# Minibinder mutations against a cytoplasmic protein from Caulobacterales

Target sequence: MTTPAWTVRSLKTALGDGFSDAMTARVVEGADPILLVTMHDHGDLEIYVSVSDQQIAASTLLWPVDEQKDRHAFNEFLLKAQKLVPLSNFGISAVGDRDYYELFGELATTSSLDDILIELRALAENAIEAASDLRSSFTPAA

Starting binder: GLSPKEKLDEEFERILRKLFGRDPAYEAELIETFKSLSAEEAEIMLEFTFKMFEKLGPKNEAFIDYILRKHRRQ

The predicted pose of the binder on its target:
Amino acid sequence: MTTPAWTVRSLKTALGDGFSDAMTARVVEGADPILLVTMHDHGDLEIYVSVSDQQIAASTLLWPVDEQKDRHAFNEFLLKAQKLVPLSNFGISAVGDRDYYELFGELATTSSLDDILIELRALAENAIEAASDLRSSFTPAA
Amino acid sequence: GLSPKEKLDEEFERILRKLFGRDPAYEAELIETFKSLSAEEAEIMLEFTFKMFEKLGPKNEAFIDYILRKHRRQ
């Protein structure tokens, strides 16, 4: 039971077949091409998907770190709590001159399309919930 | 009686068993993580985590099955 390894282009084709109402994907060219997936059921949230020899990595940006109150305590909270977030993990990624919180997920390049779709949907749902609930609800202990 | 935090811990454990109930090692790991949180942190994560399971579907066996398969691959 082996699944052929995905590439950016084969994944783009598979996501275009029968899923265009929920998401669209385009290849962003460069030294290492990536797939930009737009989640239409999730406010056109953009997920950046990279495909290496062994791994698919999906990532979406949340909000700038410099806008987070009590960031040391908040970052420690995220590191402790992220096991409770299904399928996605928190990180920090530099974009231009700012650091952003990000959510990301990782799969083997031999994962089924169904598993990839679950990861993308979970990532989008987690990102929306984090932006609405975690960003504004965190208050340090008094 | 139970402290407010202990009540949150028991609620998390009860709901987790209802949703999973088939991988005791993974469930224990999640429970241990939840217990390490402060009461304020636990209130936030109780709502966040179970909203996520609710959004992804109460009948979504494929979602639960994938989570368990991915955990076992570590």

All structures and binding effects described here came from a prediction model, and none was measured in a laboratory.

## Glu41Lys + Ile67Leu

In the starting binder, the initial template, Glu41 on helix 3 lay against the target's Phe77 and formed a salt bridge with Lys80. Ile67 on helix 4 touched target Leu87. The mutant was far less likely to bind, by the model, which could not place it reliably. A lysine facing Lys80 may have turned attraction into repulsion, though Leu67 could also have contributed.

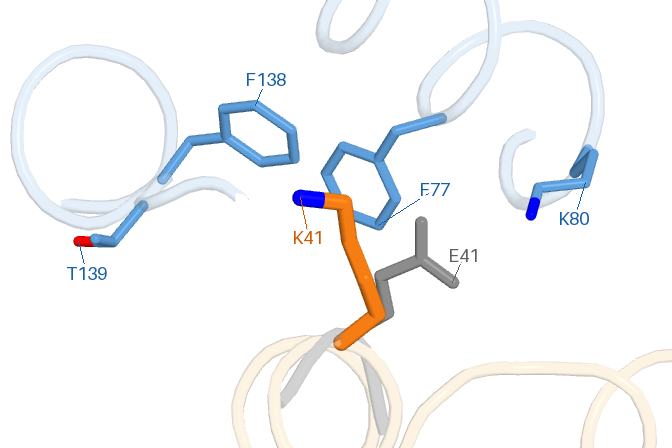
Glu41Lys overlaid on the template's pose near target Phe77 and Lys80, with the old side chain gray, the new one orange and target residues blue. The close-ups each come from a single predicted structure, whose polar contacts are dashed; the discussion ignores those that don't recur across predictions.

## Glu40Asp + Met45Tyr

On binder helix 3, Glu40 grazed the target's Ser137 and Phe138, while Met45 nestled against Phe77, Ala81 and Leu84. Predicted binding became much weaker. Asp40 had no stable partner, Tyr45 added target Val85, and binder Lys51 lost its salt bridge to Glu129. The rigid ring may have fitted this hydrophobic patch less well than flexible methionine.

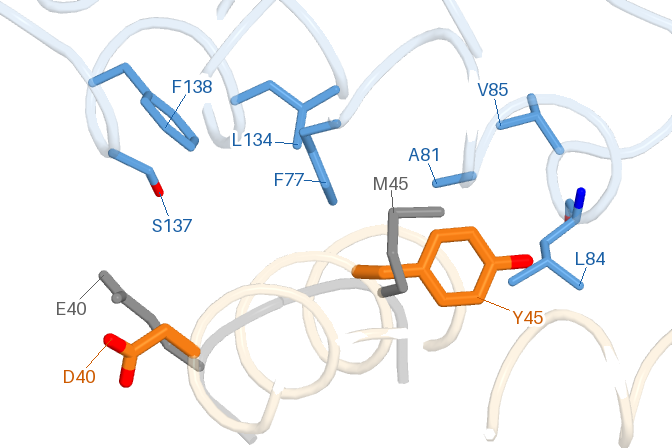
Met45Tyr and Glu40Asp with target Phe77, Ala81, Leu84, Val85, Ser137 and Phe138.

## Leu56Asn + Ile67Gln

Leu56 on helix 3 rested on the target's Ala122, and Ile67 on Leu87. The model rated this mutant about as likely to bind as the template, which stayed in place. Asn56 hydrogen-bonded to target Glu125, Gln67 still touched Leu87, and binder Lys70 gained a hydrogen bond to the Leu87 backbone. These polar contacts may have offset the lost hydrophobicity.

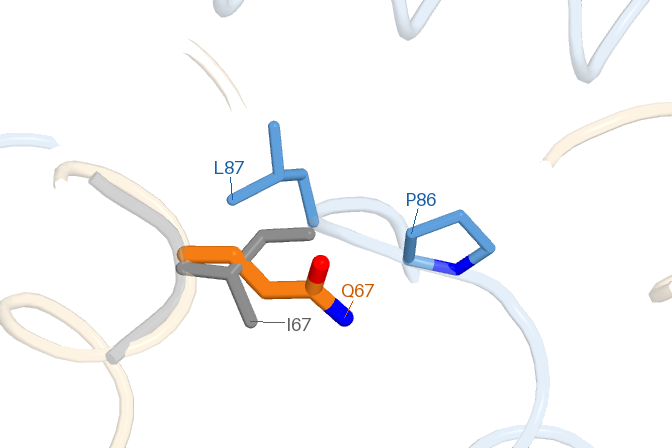
Ile67Gln beside target Pro86 and Leu87.

## Leu37Asp + Glu40Tyr + Lys51Phe

The binder's loop residue Leu37 brushed target Lys80, Ala81 and Leu84, and Glu40 brushed Ser137 and Phe138. Lys51 on helix 3 formed salt bridges with Glu129 and Asp133. This combination was predicted to bind far more weakly and had no dependable pose. Removing a positive charge from an acidic patch and putting aspartate near Leu84 were both plausible causes.

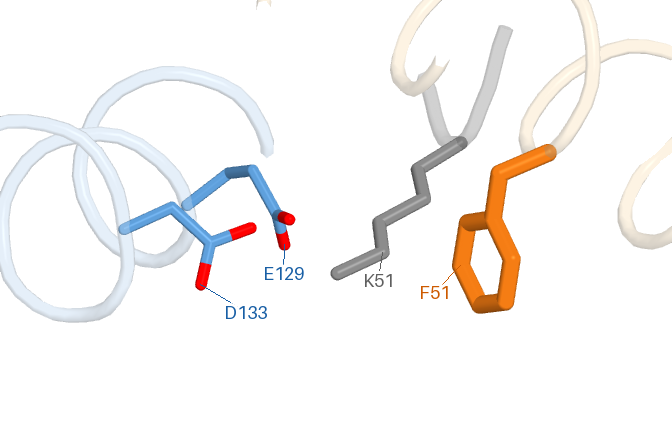
Lys51Phe overlaid on the template's pose beside target Glu129 and Asp133.

## Met45Leu + Lys55Tyr + Tyr66Asn

Met45 covered the target's Phe77, Ala81 and Leu84, and Lys55 on helix 3 paired with Glu125 and Glu129. Tyr66 on helix 4 lay across Leu87, Asp115, Ile118 and Glu119, hydrogen-bonding to the last. Binding was much less likely, by the model, and no trustworthy pose emerged. Giving up both the salt bridges and the broad aromatic contact was probably too costly.

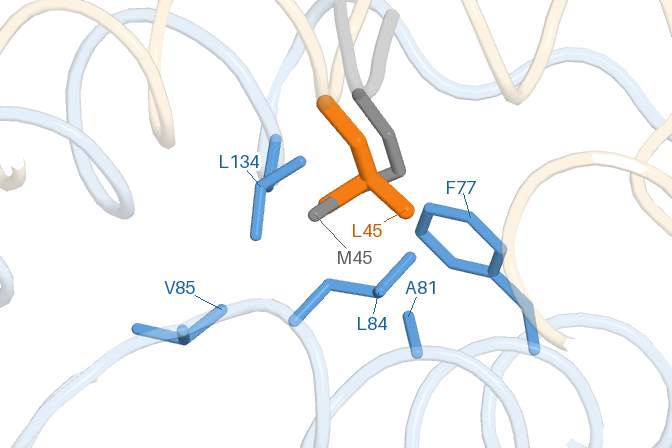
Met45Leu with target Phe77, Ala81, Leu84, Val85 and Leu134.

## Leu30Gln + Tyr66Pro

Leu30 on helix 2 touched the target's Leu84, and Tyr66 spanned the surface from Leu87 to Glu119. The mutant was predicted to bind much more weakly. Gln30 still reached Leu84, but Pro66 kept only Ile118, and binder Arg69 lost its salt bridge to Asp115. Proline lacks a backbone NH and probably distorted helix 4.

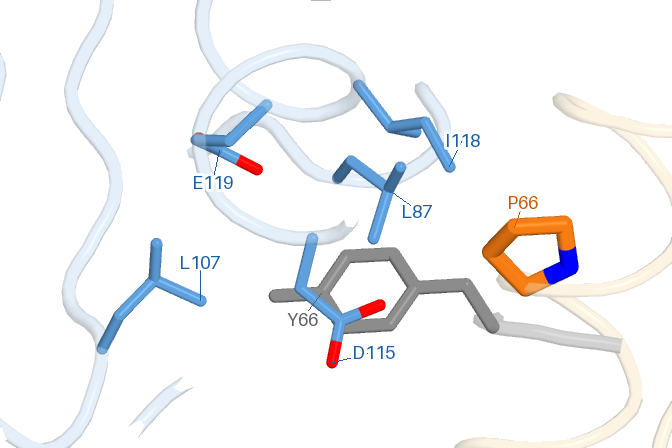
Tyr66Pro with target Leu87, Asp115, Ile118 and Glu119.

## Glu40Gln + Ile67Val

Glu40 only skimmed the target's Ser137 and Phe138, while Ile67 sat on Leu87. With both mutations, the binder was predicted to bind more tightly and became the template. Gln40 settled against target Thr139, and Val67 kept Leu87. A neutral amide may have been easier to pack there than a carboxylate, but the two effects were not separated.

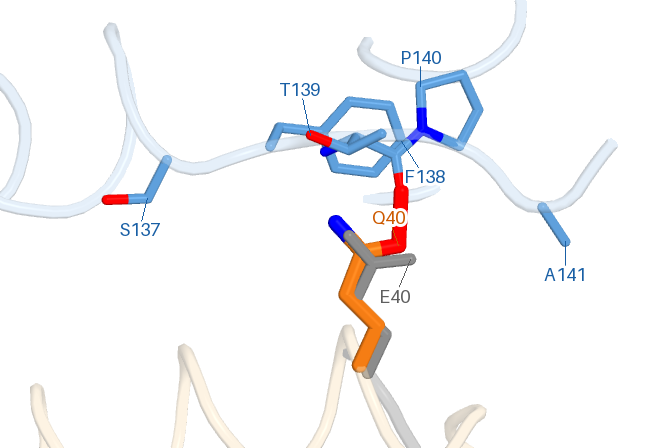
Glu40Gln near target Ser137, Phe138, Thr139 and Pro140.

## Met52Ile + Pro58Asp + Tyr66Arg

In the new template, Met52 on helix 3 touched target Glu125, and the loop residue Pro58 had no regular partner. Tyr66 still lay across Leu87, Asp115, Ile118 and Glu119. The model judged this mutant more likely to bind, so all three mutations were carried forward.

Ile52 contacted target Pro86, Glu125, Asn126 and Glu129, while Asp58 stayed off the interface. Arg66 preserved the packing on Leu87 and Ile118 and formed salt bridges with Asp115 and Glu119. Either a snugger fit at 52 or charge pairing at 66 could have helped.

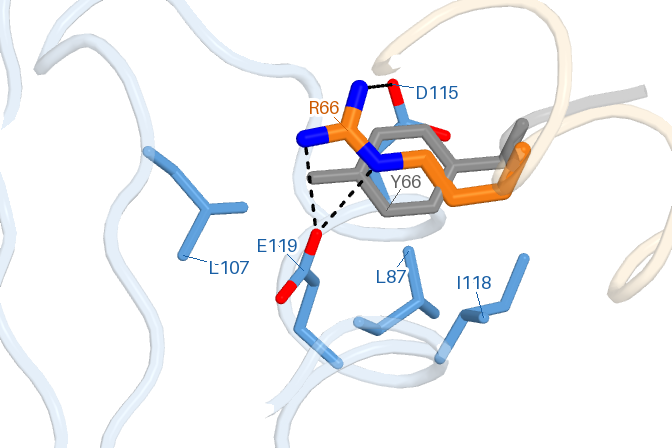
Tyr66Arg with target Leu87, Asp115, Ile118 and Glu119.

## Phe34Tyr + Met45Ile + Lys55Val

Phe34 on helix 2 touched the target's Leu84, Met45 covered Phe77, Ala81 and Leu84, and Lys55 bridged to Glu125 and Glu129. Predicted binding weakened, and the template was kept. Tyr34 and Ile45 retained the same partners, whereas Val55 merely leaned on Glu125. The missing salt bridges were the most visible explanation.

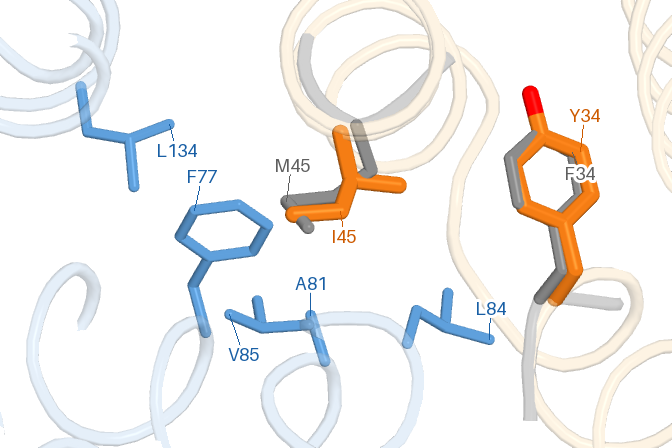
Met45Ile and Phe34Tyr with target Phe77, Ala81 and Leu84.

## Phe63Met + Val67Ile

On helix 4, Phe63 lay on the target's Pro86 and Leu87, and Val67 on Leu87. This mutant was less likely to bind, by the model. Met63 shifted to Ile118 and Ala122, Ile67 touched Pro86 and Leu87, and binder Ile52 lost Glu125 and Asn126. A ring at 63 may have seated the binder better on the target's loop.

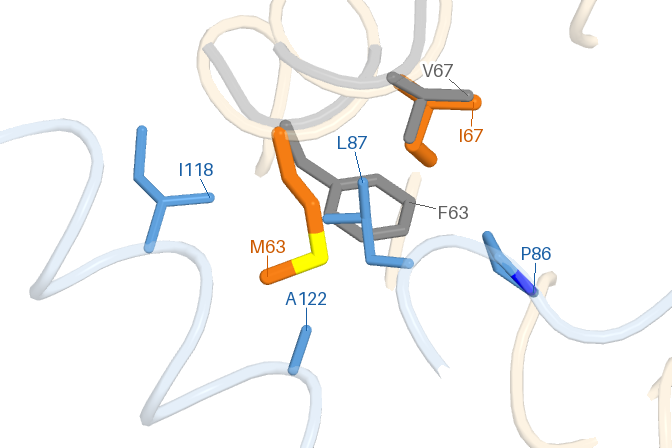
Phe63Met and Val67Ile with target Pro86, Leu87, Ile118 and Ala122.

## Glu27Val + Leu30Met + Arg66Tyr

On helix 2, Glu27 had no lasting target contact and Leu30 touched Leu84. Arg66 packed on target Leu87 and Ile118 and paired with Asp115 and Glu119. The mutant was predicted to bind more tightly and replaced the template.

Val27 remained off the interface, and Met30 reached target Lys83 as well as Leu84. Tyr66 recovered its hydrogen bond to Glu119, and binder Lys70 gained one to the Leu87 backbone. Methionine's reach may have helped. Since other mutations accompanied both swaps at 66, neither showed whether tyrosine or arginine was preferable.

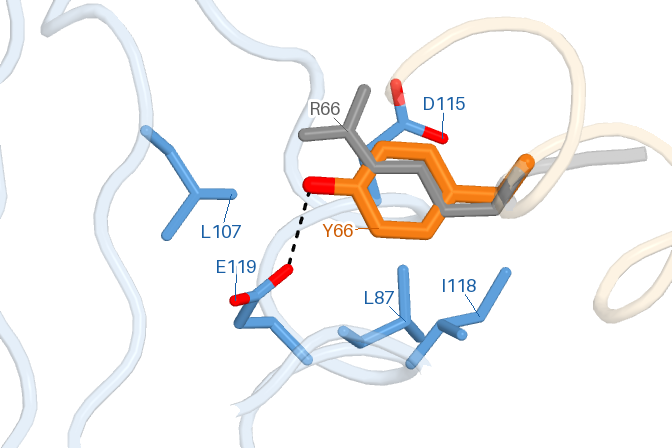
Arg66Tyr with target Leu87, Asp115, Ile118 and Glu119.

## Ile44Val + Phe63Leu + Tyr66Ile

Ile44 on helix 3 touched the target's Phe77, Ser137 and Phe138. Phe63 covered Pro86 and Leu87, and Tyr66 reached from Leu87 to Glu119. The model made binding far less likely for this mutant. Val44 lost Phe138, Leu63 lost Pro86, and Ile66 lost Glu119. The smaller side chains probably left both ends of the interface underfilled.

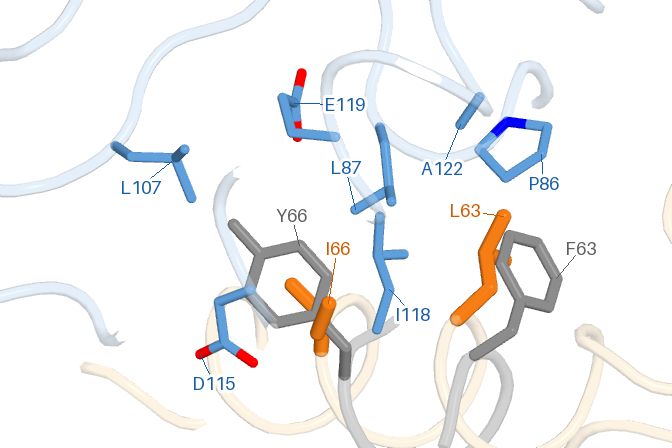
Tyr66Ile and Phe63Leu with target Pro86, Leu87, Asp115, Ile118 and Glu119.

## Phe48Arg + Ile52Ala + Tyr66Phe

Phe48, in the middle of helix 3, sat among the target's Val85, Asn126, Glu129, Ala130 and Leu134. Ile52 touched Pro86, Glu125, Asn126 and Glu129, and Tyr66 hydrogen-bonded to Glu119. Much weaker binding was predicted. Arg48 touched only Asp133 and Ala52 only Glu129. Phe66 kept its packing and added Leu107 but lacked the hydrogen bond. Emptying the central hydrophobic site seemed the likeliest cause.

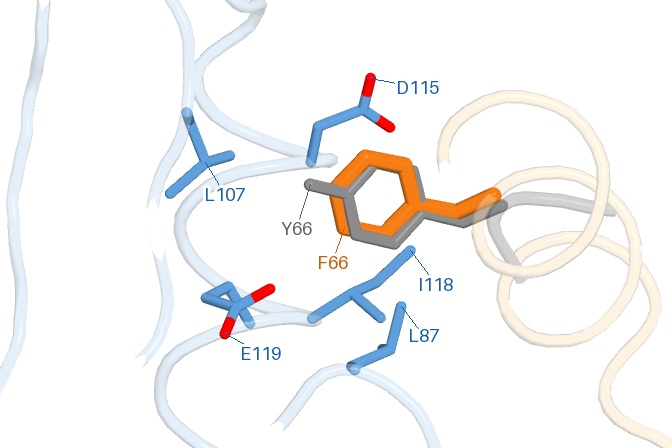
Tyr66Phe with target Leu87, Leu107, Asp115, Ile118 and Glu119.

## Leu56Phe + Arg69Ile + Lys70Arg

Leu56 rested on the target's Ala122 and Glu125. On helix 4, Arg69 paired with Asp115, while Lys70 paired with Glu119 and hydrogen-bonded to the backbones of Leu87 and Glu106. The mutant was predicted to bind more weakly. Phe56 added target Arg121, but Ile69 made no stable contact and Arg70 lost the Leu87 hydrogen bond. Those polar losses probably outweighed the extra packing.

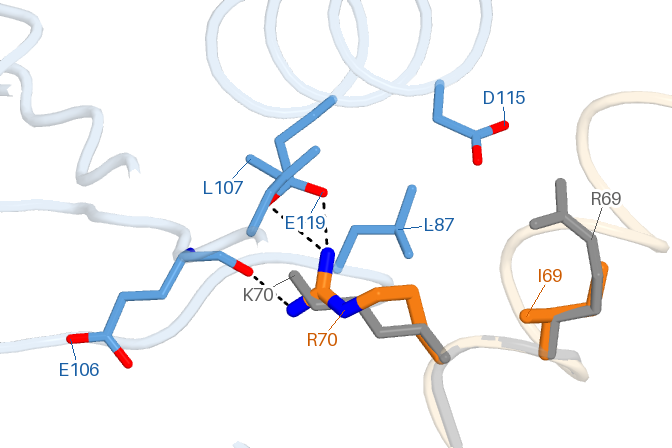
Lys70Arg and Arg69Ile with target Leu87, Glu106, Asp115 and Glu119.

## Glu41Ser + Glu47Ser

Glu41 touched the target's Phe77 and paired with Lys80, while Glu47 on helix 3 sat near the like-charged Asp133. Predicted binding was essentially unchanged, and the template stayed. Ser41 kept Phe77 without the salt bridge, and Ser47 only grazed Asp133. Losing an attraction may have canceled the relief of a repulsion, or neither mattered much.

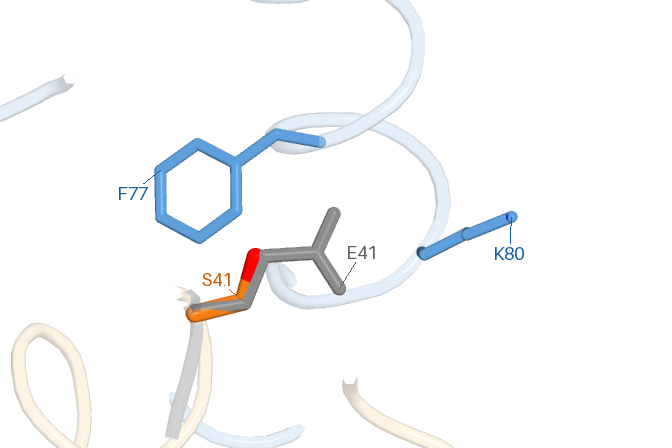
Glu41Ser beside target Phe77 and Lys80.

## Lys55His + Leu56Tyr

Lys55 bridged to the target's Glu125 and Glu129, and Leu56 touched Ala122 and Glu125. By the model, this pair made binding less likely. His55 hydrogen-bonded to Glu125 but formed no salt bridge, and Tyr56 kept only Ala122. Shorter and mostly neutral, histidine was probably a poor substitute for lysine here.

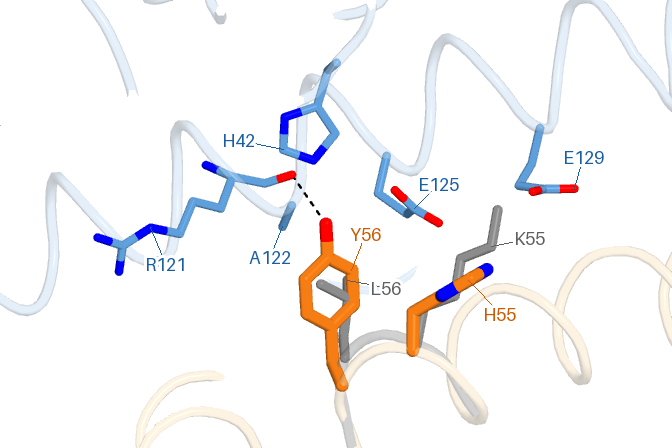
Leu56Tyr and Lys55His with target Arg121, Ala122, Glu125 and Glu129.

## The resulting binder

The best design carried Glu27Val + Leu30Met + Glu40Gln + Met52Ile + Pro58Asp + Ile67Val. It had a confidently modelled interface and was predicted to bind far more tightly than the starting binder.

Final sequence: GLSPKEKLDEEFERILRKLFGRDPAYVAEMIETFKSLSAQEAEIMLEFTFKIFEKLGDKNEAFIDYVLRKHRRQ

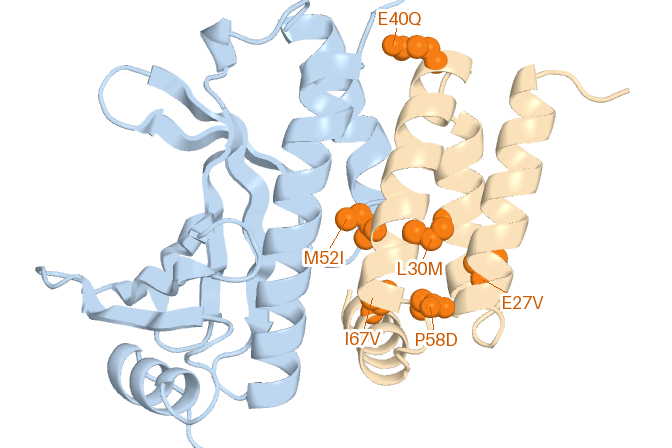
The final complex, with the target pale blue, the binder pale orange and side chains that differ from the start as orange spheres.

## What this target wants from a binder

The predictions favored hydrophobic cover for the target's Phe77 and its Leu84 to Leu87 stretch. Binder Met30, Phe34, Ile44 and Met45 supplied it at one end, Phe48 and Ile52 in the center, and Phe63 and Val67 at the other end. Position 66 suited tyrosine or arginine, both long enough to pack on Leu87 and Ile118 while making a polar contact with Glu119. Neutral glutamine suited position 40.

Along the target's acidic helix, the model favored positive charge: binder Lys51 near Glu129 and Asp133, Lys55 at Glu125 and Glu129, Arg69 at Asp115, and Lys70 at Glu119.

The changes to avoid, by these predictions, were removing those charges, replacing Met45 or the rings at 48 and 63, shrinking 52 or 66, placing proline in helix 4, and pointing lysine at target Lys80. Every mutant combined mutations, so each single-position preference remained an inference.